# Side-chain changes in a nanobody designed against a Pantoea DUF6950 family protein

The target is a DUF6950 family protein from Pantoea: MHQFTAELSNLINRYSFKEHIIGQNDCNIFLTEYIDLLNGTDYKSKVINQYSTIPEGLRKTKKLTGFKDILDACEKYFVPSDVIQDGSVIISKRTLKNKDFYSASIVFGNQALIEEQNIYKPKNVSEIEYEFIFNRS

The starting binder is a nanobody, numbered sequentially along its chain: DVQLQASGGGSVQAGGSLRLSCVASQNLSDIFLLGWYRQVPGSQRERVALIGYTNANYAGSVEGRFTISRDNAKNSIYLQMNNLKPEDSAVYYCRAKDRSEYWGQGTQVTVSS

A model of the two together, with the target as the first chain:
């Protein structure tokens, strides 16, 4: 019964070491793909290729999905937790031009993909600064 | 910095109810994650309940008996505890979390048989 683990691993592998391109495979797109995998939804198809900057992405994602932000989506599909495990969504608050927004990373094997120099690279969760943890219910 | 002041603890017989309150020094509407934790001497602090914008999550041992809520207008976090059991006896701490975490000083709950 390791279907979840295999599907999660496959998802992460599709992003690993890929160039990070806003609107095509950024953390917002990655999270929508994960939600779709778990729930049979189609959020990724609604938002992919609809924006090319972070501010545009925030506006378009809200319009196209109804979620206020990544925390709203996480609250609907996951539960807040103090425990990191495979499949955890960890959330970091970021600021761009005086506007706060959240980025999401998905944990597997005590690691999560983080964009560095426009490339997704695995990092140990202990090296990642995050504020919130969400787990599957 | 957010300062939290917990109250509402006390002694009660099993089957009874208590309502804990936690008042924050500043506006809670800017803080996503609020919660209650509890600790018995010699053990680590354990999660009782968490609440984000609206959704709550509970430890399995209290689900169905405890209800967490937040009132952002009153800068307050509440824990309604019903059908209390002796194993619920602990010091209860409220927590507010954004980038930093803030703890109340705790309030003792004692449930007798």
């Amino acid at each position: 019964m390791h279907q979840f683990t295999a599907e999660l691993s496959n998802l992460i592998n599709r992003y690993s070491f890929k160039e990070h391109i806003i609107g095509q495979n950024d953390c917002n797109i990655f999270l929508t793909e994960y939600i779709d995998l778990l729930n049979g939804t189609d959020y990724k198809s609604k938002v992919i290729n609809q924006y090319s900057t972070i501010p545009e992405g925030l506006r378009k994602t809200k319009k196209l999905t109804g979620f206020k932000d990544i925390l709203d989506a996480c609250e609907k599909y996951f539960v807040p937790s103090d425990v990191i495990q495979d499949g955890s969504v960890i959330i970091s608050k970021r600021t761009l031009k005086n506007k706060d927004f959240y980025s999401a990373s998905i944990v597997f094997g005590n690691q999560a993909l983080i964009e560095e120099q426009n490339i997704y690279k695995p990092k140990n969760v202990s090296e990642i600064e995050y504020e919130f943890i969400f787990n599957r219910s | 910095d957010v300062q939290l002041q917990a109250s509402g603890g006390g002694s009660v017989q099993a089957g009874g109810s208590l309502r804990l309150s936690c008042v924050a020094s500043q506006n809670l509407s800017d803080i996503f994650l609020l919660g209650w934790y509890r600790q018995v001497p010699g053990s680590q602090r354990e999660r009782v309940a968490l609440i984000g914008y609206t959704n709550a999550n509970y430890a399995g041992s209290v689900e169905g008996r405890f209800t967490i809520s937040r009132d952002n207008a009153k800068n307050s976090i509440y824990l309604q505890m019903n059908n209390l059991k002796p194993e619920d006896s602990a010091v209860y701490y409220c927590r507010a979390k954004d980038r930093s975490e803030y703890w109340g000083q705790g309030t003792q709950v004692t449930v007798s048989s």

All structures and binding outcomes described here are computational predictions, and none has been measured.

## CDR2 and CDR3 beside the target's glutamates

Round 1 makes T54V+K97E. In the starting design, which is the initial reference, the backbone of binder T54 (CDR2) hydrogen-bonds to target E75, and binder K97 (CDR3) hydrogen-bonds to the backbone of target E131. The variant ranks far worse and is discarded. No reliable binding pose is predicted. A new carboxylate may be repelled by target E131, although the valine could also contribute.

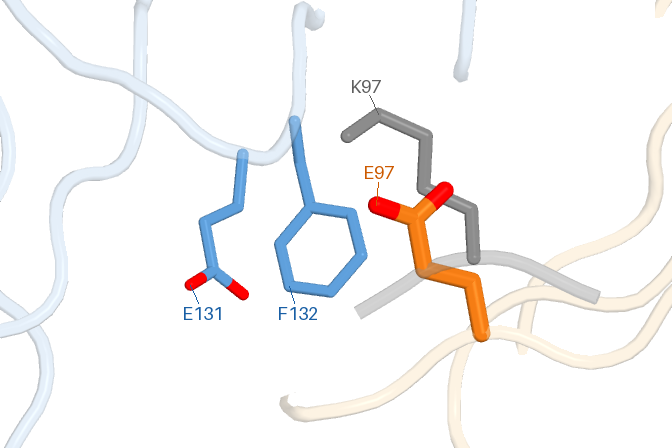
K97E near target E131 and F132, with the old side chain in gray, the new one in orange and target residues in blue. These views use one predicted model apiece and draw its polar contacts as dashes; the text follows the consensus of the predictions, so the two can differ.

Round 2 tests G52H+D98R. Binder G52 only grazes target E75, and binder D98 lightly touches target E131 and F132. This pair scores far below the reference. Its placement is uncertain, so new contacts cannot be assigned, but a histidine ring may be too large for the space around the glycine.

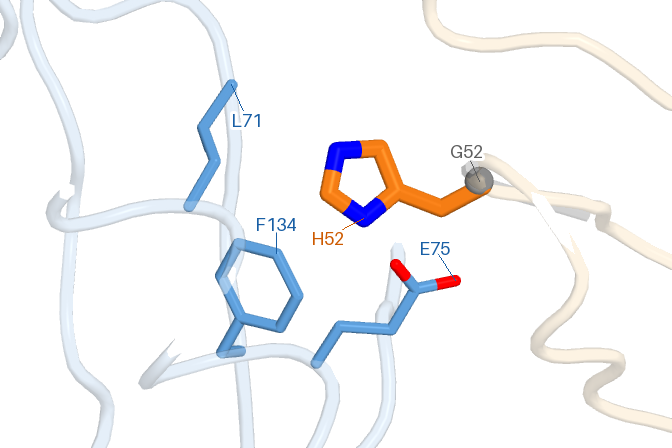
G52H overlaid on the reference pose, beside target L71, E75 and F134.

Round 3, G52L+Y53F, changes the same glycine along with binder Y53, which hydrogen-bonds to target D69, rests against target L71 and bonds through its backbone to target E75. The result ranks far worse. It has no dependable pose, perhaps because leucine crowds the site or because phenylalanine lacks the hydroxyl to bond with target D69.

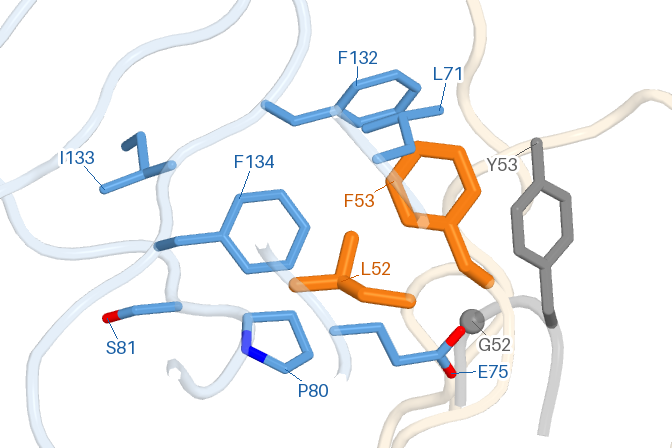
G52L+Y53F overlaid on the reference pose, with target residues including L71, E75 and P80.

Round 4 introduces G52T+T54Y, replacing the binder glycine that skims target E75 and the threonine whose backbone bonds to it. The design scores far above the starting sequence and becomes the reference. Binder T52 hydrogen-bonds to target E75 and lies against target P80, while binder Y54 keeps the backbone bond and adds packing against the glutamate. Elsewhere, binder R47 gains a salt bridge with target D82, and binder Y53 and N55 lose their backbone bonds to target E75, though N55 now reaches it by its side chain. Threonine plausibly suits the site by offering a hydroxyl to the carboxylate and a methyl to the proline, but neither change is tested alone.

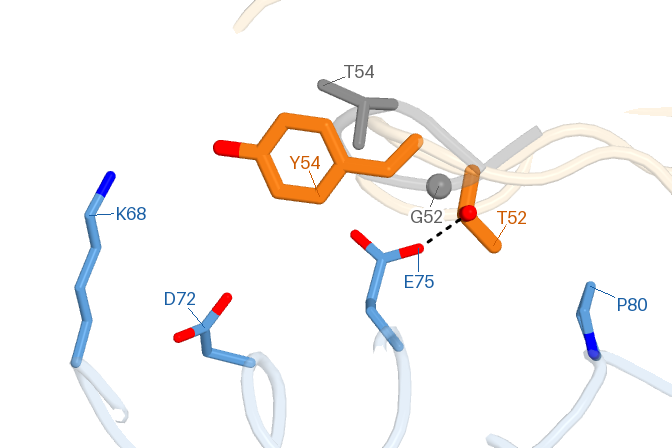
G52T+T54Y with target K68, D72, E75 and P80.

Round 5 applies Y53R+K97R. In the new reference, binder Y53 makes only marginal contact with target E75, and binder K97 leans on target E131. The variant ranks far worse. It cannot be placed reliably, which suggests that nearby acidic residues are not enough to accommodate two bulky arginines.

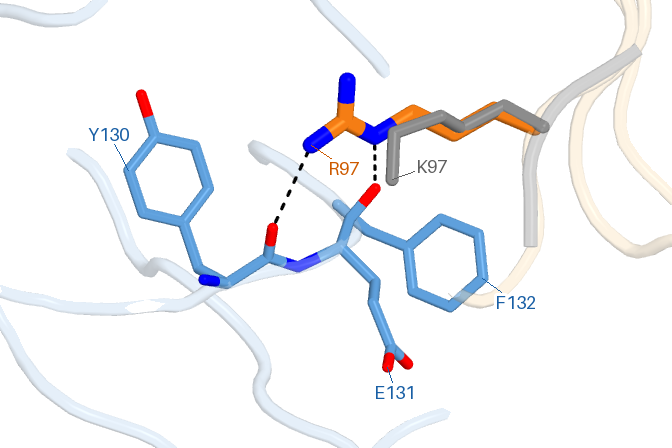
K97R with target Y130, E131 and F132.

Round 6 makes Y53A+K97I at the same binder positions, next to target E75 and E131. It scores far below the reference, and the modelled complex is unreliable. Loss of the aromatic ring may unsettle CDR2, or branched, nonpolar isoleucine may sit poorly beside a glutamate.

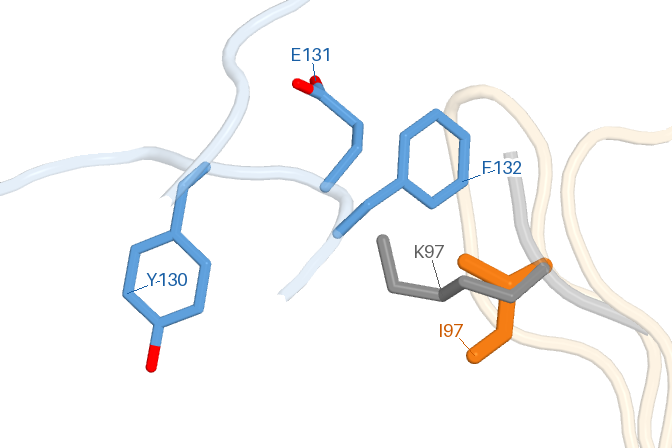
K97I overlaid on the reference pose, beside target Y130, E131 and F132.

## The target's P80 loop and the neighboring hydrophobic patch

Round 7 tests N55Y+N57L. Both binder asparagines lie against target P80. N55 also hydrogen-bonds to the side chain and backbone of target E75, and N57 to the backbone of target P80. The pair ranks far worse. No convincing pose emerges, possibly because both amides that secure this stretch of the target are gone.

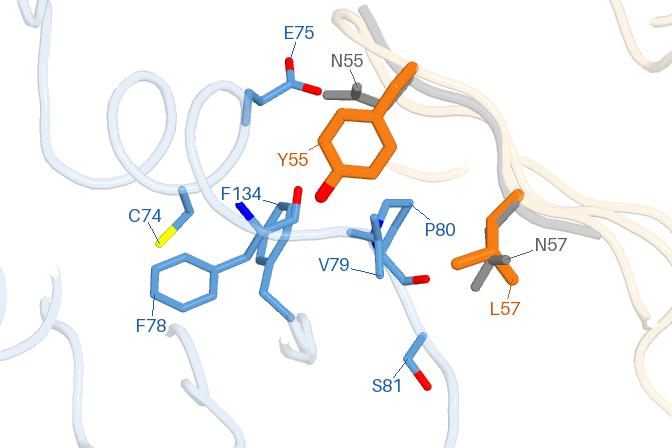
N55Y+N57L overlaid on the reference pose, with target residues including E75, V79 and P80.

Round 8 makes F32Y+R99T. Binder F32 (CDR1) nestles among target L71, E75, F132 and F134. Binder R99 touches target K93 and E131 and hydrogen-bonds to target T95 and the K93 backbone. The design scores far below the reference. Y32 keeps the packing and adds a hydrogen bond to target E75, but T99 scarcely reaches the target, and binder R47 loses its salt bridge. These losses may outweigh the added bond.

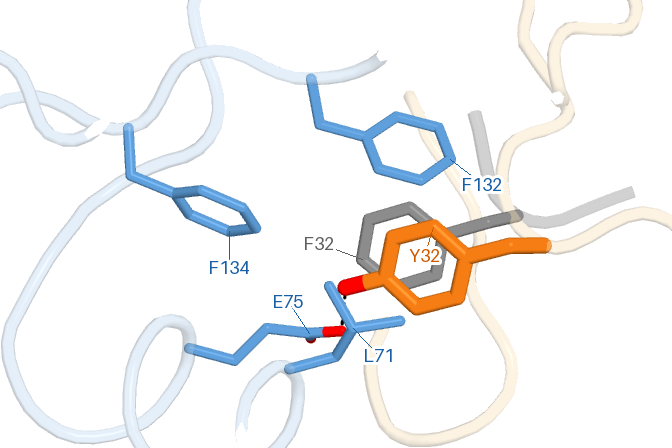
F32Y with target L71, E75, F132 and F134.

Round 9, N55D+K97Y, replaces the binder amide bonded to target E75 and the lysine resting on target E131. It ranks far worse than the reference and yields no trustworthy pose. Repulsion between the new aspartate and target E75 is a reasonable explanation, though the tyrosine's bulk may also matter.

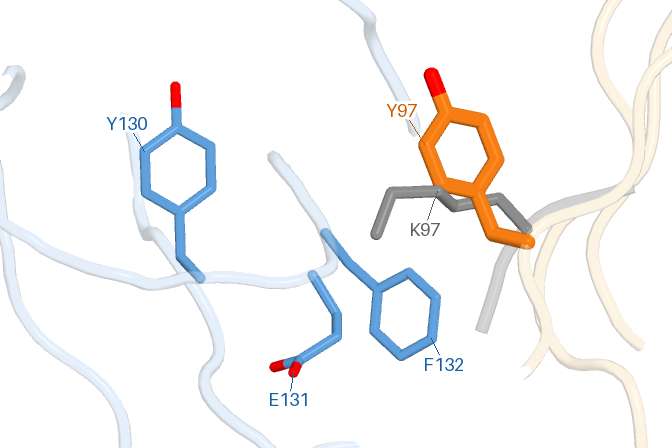
K97Y overlaid on the reference pose, beside target Y130, E131 and F132.

Round 10 introduces L50W+N55Q. Binder L50 sits against target S81, and binder N55 bonds to target E75 while touching P80. The variant scores far below the reference. Its pose shifts, leaving W50 just brushing target V79 and P80, and Q55 touching target E75 without hydrogen bonds. Binder Y37 also loses its bond to target D82. The larger side chains probably push the nanobody out of register.

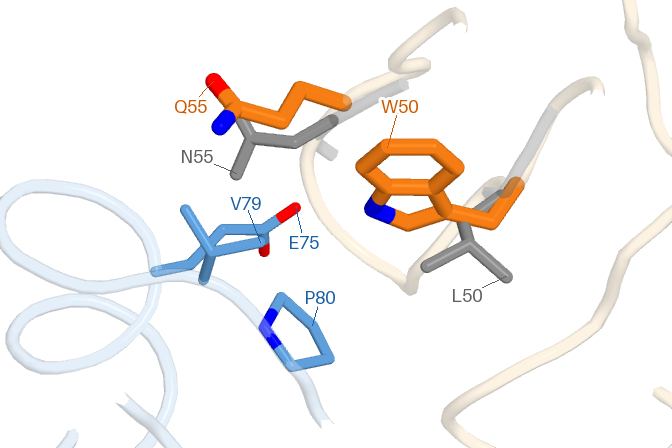
L50W+N55Q with target E75, V79 and P80, with the old binder overlaid on the new pose.

Round 11 tests Y54N+A56W. Binder Y54 meets target E75 through packing and a backbone hydrogen bond, whereas binder A56 has no consistent target contact. The design ranks better, and both changes join G52T in the reference. N54 retains the tyrosine's contacts and adds a side-chain hydrogen bond to target E75, while W56 only skims target V79 and P80. Binder Y53 regains its backbone bond to the glutamate, and binder N55 trades its bond to that carboxylate for one to the backbone of target F78. The added bond from N54 may help, but an effect of tryptophan on loop shape cannot be excluded.

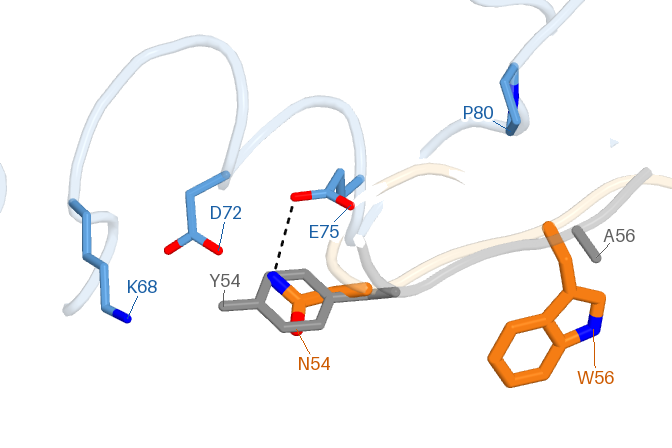
Y54N+A56W with target K68, D72, E75 and P80.

## CDR1 and CDR3 against the target's strands

Round 12 makes F32W+D98G. Binder F32 covers target L71, E75, F132 and F134, and binder D98 now forms a salt bridge with target K93. The result ranks far worse. W32 adds contact with target P80 and a hydrogen bond to target E75, but the salt bridge disappears, the pose moves and binder L33 leaves target F132. The larger ring may displace its neighbors, and glycine may loosen CDR3.

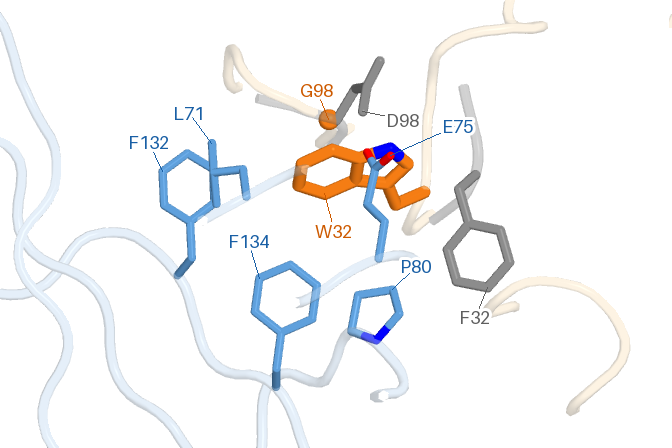
F32W+D98G with target L71, E75, P80, F132 and F134, with the old binder overlaid on the new pose.

Round 13 applies L33D+L50T. Binder L33 lies against target F132, and binder L50 against target P80 and S81. This design scores far below the reference. Its binding mode is unresolved, plausibly because shorter, more polar side chains give up hydrophobic packing and bring a charge next to an aromatic ring.

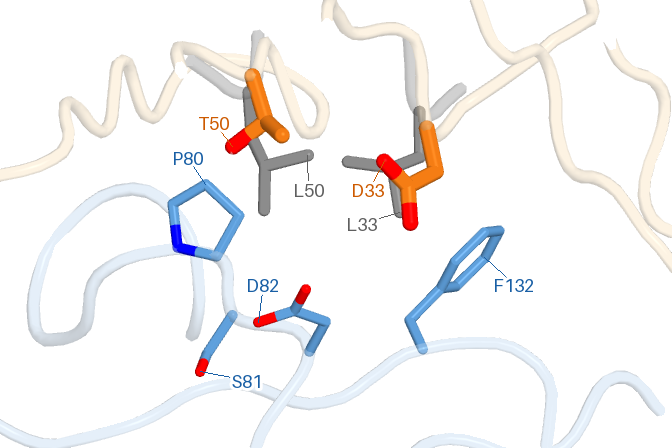
L33D+L50T overlaid on the reference pose, beside target P80, S81, D82 and F132.

Round 14 tests T52D+R99K. Binder T52 bonds to target E75 and touches P80. Binder R99 rests on target K93, bonds to its backbone and forms a salt bridge with target E131. The variant ranks far worse and has no reliable pose. Aspartate likely replaces a hydrogen bond to target E75 with charge repulsion, whereas lysine at least preserves the arginine's charge.

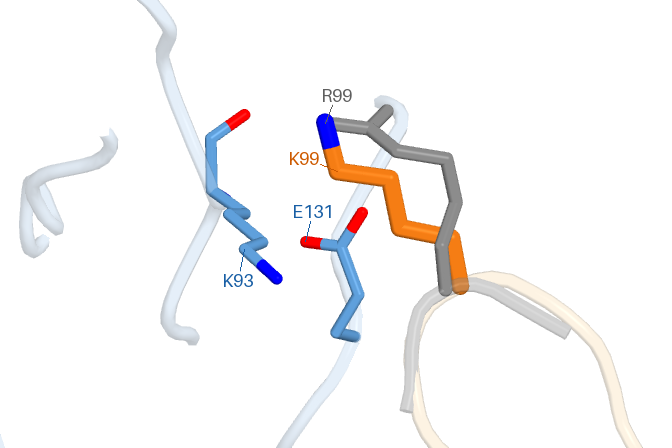
R99K overlaid on the reference pose, beside target K93 and E131.

Round 15, F32L+R99K, changes that arginine again, together with the binder ring that contacts target L71, E75, F132 and F134. It ranks about level with the reference, which is retained. L32 still touches target L71 and F132, and K99 reproduces the arginine's backbone bond and salt bridge. Preserving hydrophobicity and charge appears sufficient here, which points to T52D as the likelier source of harm in round 14.

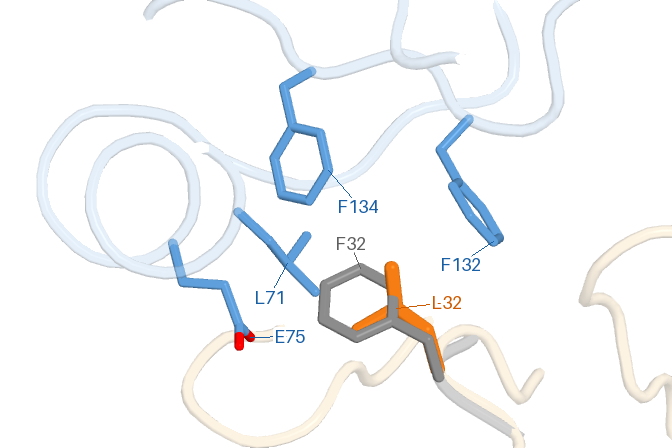
F32L with target L71, E75, F132 and F134.

Round 16 introduces L33V+R99Q. Binder L33 contacts target F132, while binder R99 links target K93 and E131. The pair scores far below the reference, and its position on the target is uncertain. Valine may be too short to reach the ring, and neutral glutamine cannot form the salt bridge.

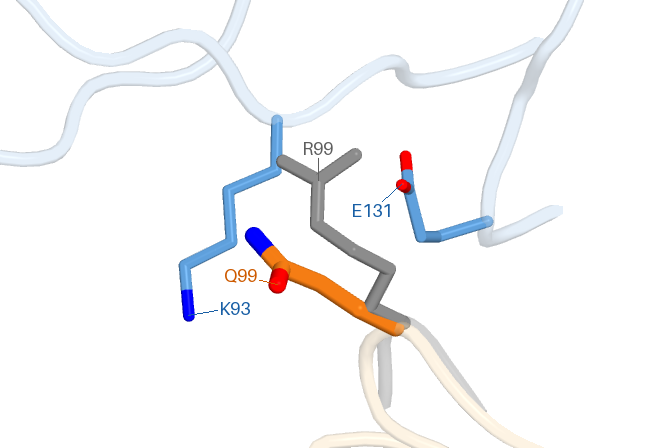
R99Q overlaid on the reference pose, beside target K93 and E131.

## CDR2 around target E75

Round 17 makes Y53G+N54S. Both binder residues hydrogen-bond to target E75 through their backbones, and N54 adds packing and a side-chain bond. The variant ranks far worse. No well-defined complex is predicted. Backbone bonds depend on loop shape, so a flexible glycine may disrupt them, and serine may not match the asparagine's reach.

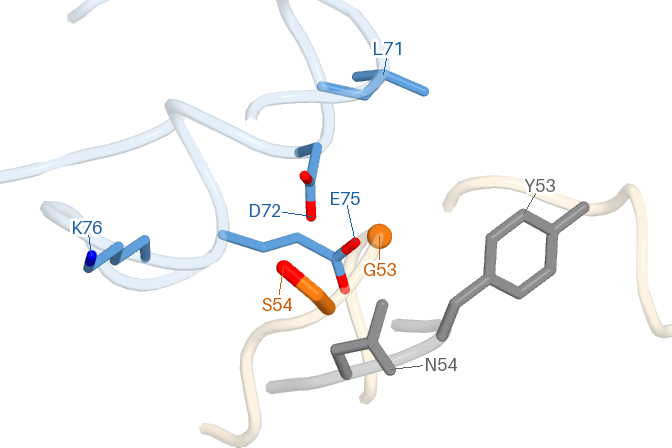
Y53G+N54S overlaid on the reference pose, beside target L71, D72, E75 and K76.

Round 18 tests N55S+K97Q. Binder N55 hydrogen-bonds to the backbones of target E75 and F78 and touches P80, while binder K97 rests on target E131 and bonds to its backbone. The design scores above the reference and replaces it. S55 now lies against target E75 and Q97 against target F132, with none of those hydrogen bonds retained. The contacts do not explain the gain, and neither change can be credited alone.

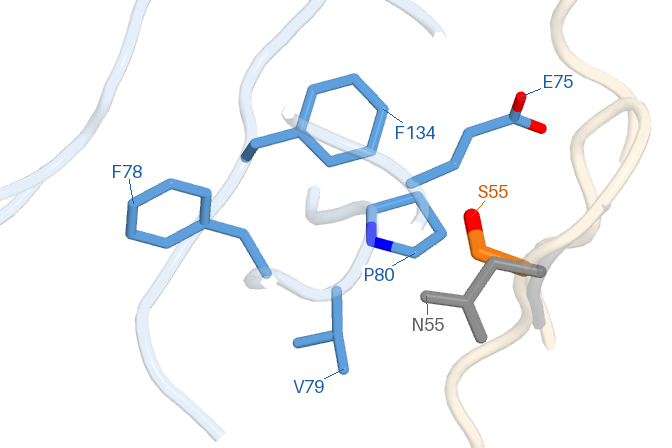
N55S with target E75, F78, V79, P80 and F134.

## The whole interface

The best design carries G52T+T54N+N55S+A56W+K97Q relative to the start. It ranks far better than the starting nanobody, and its interface is predicted with confidence.

Its sequence is: DVQLQASGGGSVQAGGSLRLSCVASQNLSDIFLLGWYRQVPGSQRERVALITYNSWNYAGSVEGRFTISRDNAKNSIYLQMNNLKPEDSAVYYCRAQDRSEYWGQGTQVTVSS

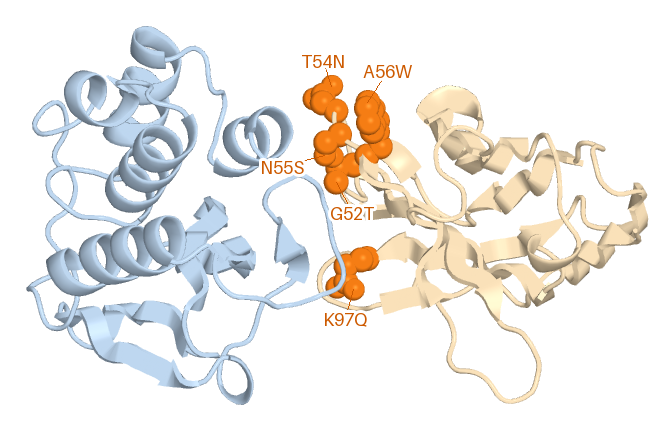
The final complex, with the target in pale blue, the binder in pale orange and side chains that differ from the start as orange spheres.

The predictions favor a binder that surrounds target E75, on a helix, with neutral polar groups: threonine at binder position 52, asparagine at 54, a small serine at 55, and the backbones of 53 and 54. They also favor hydrophobic side chains of moderate size. Phenylalanine or leucine at binder position 32 covers target L71 and F132, binder L33 also meets target F132, and binder L50 lies on target P80 and S81.

Polar contacts complete the modelled interface. Binder N57 bonds to the backbone of target P80, and the binder's framework residues Y37 and R47 engage target D82. A long, positive side chain at binder position 99, arginine or lysine, pairs with target E131 and the K93 backbone, while position 97 accepts a neutral glutamine.

The predictions disfavor acidic residues facing target E75 or E131, larger side chains at binder positions 32, 50, 52 and 55, shorter ones at 33 and 50, loss of charge at 99, and replacement of Y53. Because every change is tested with a partner, these preferences for single positions remain inferences.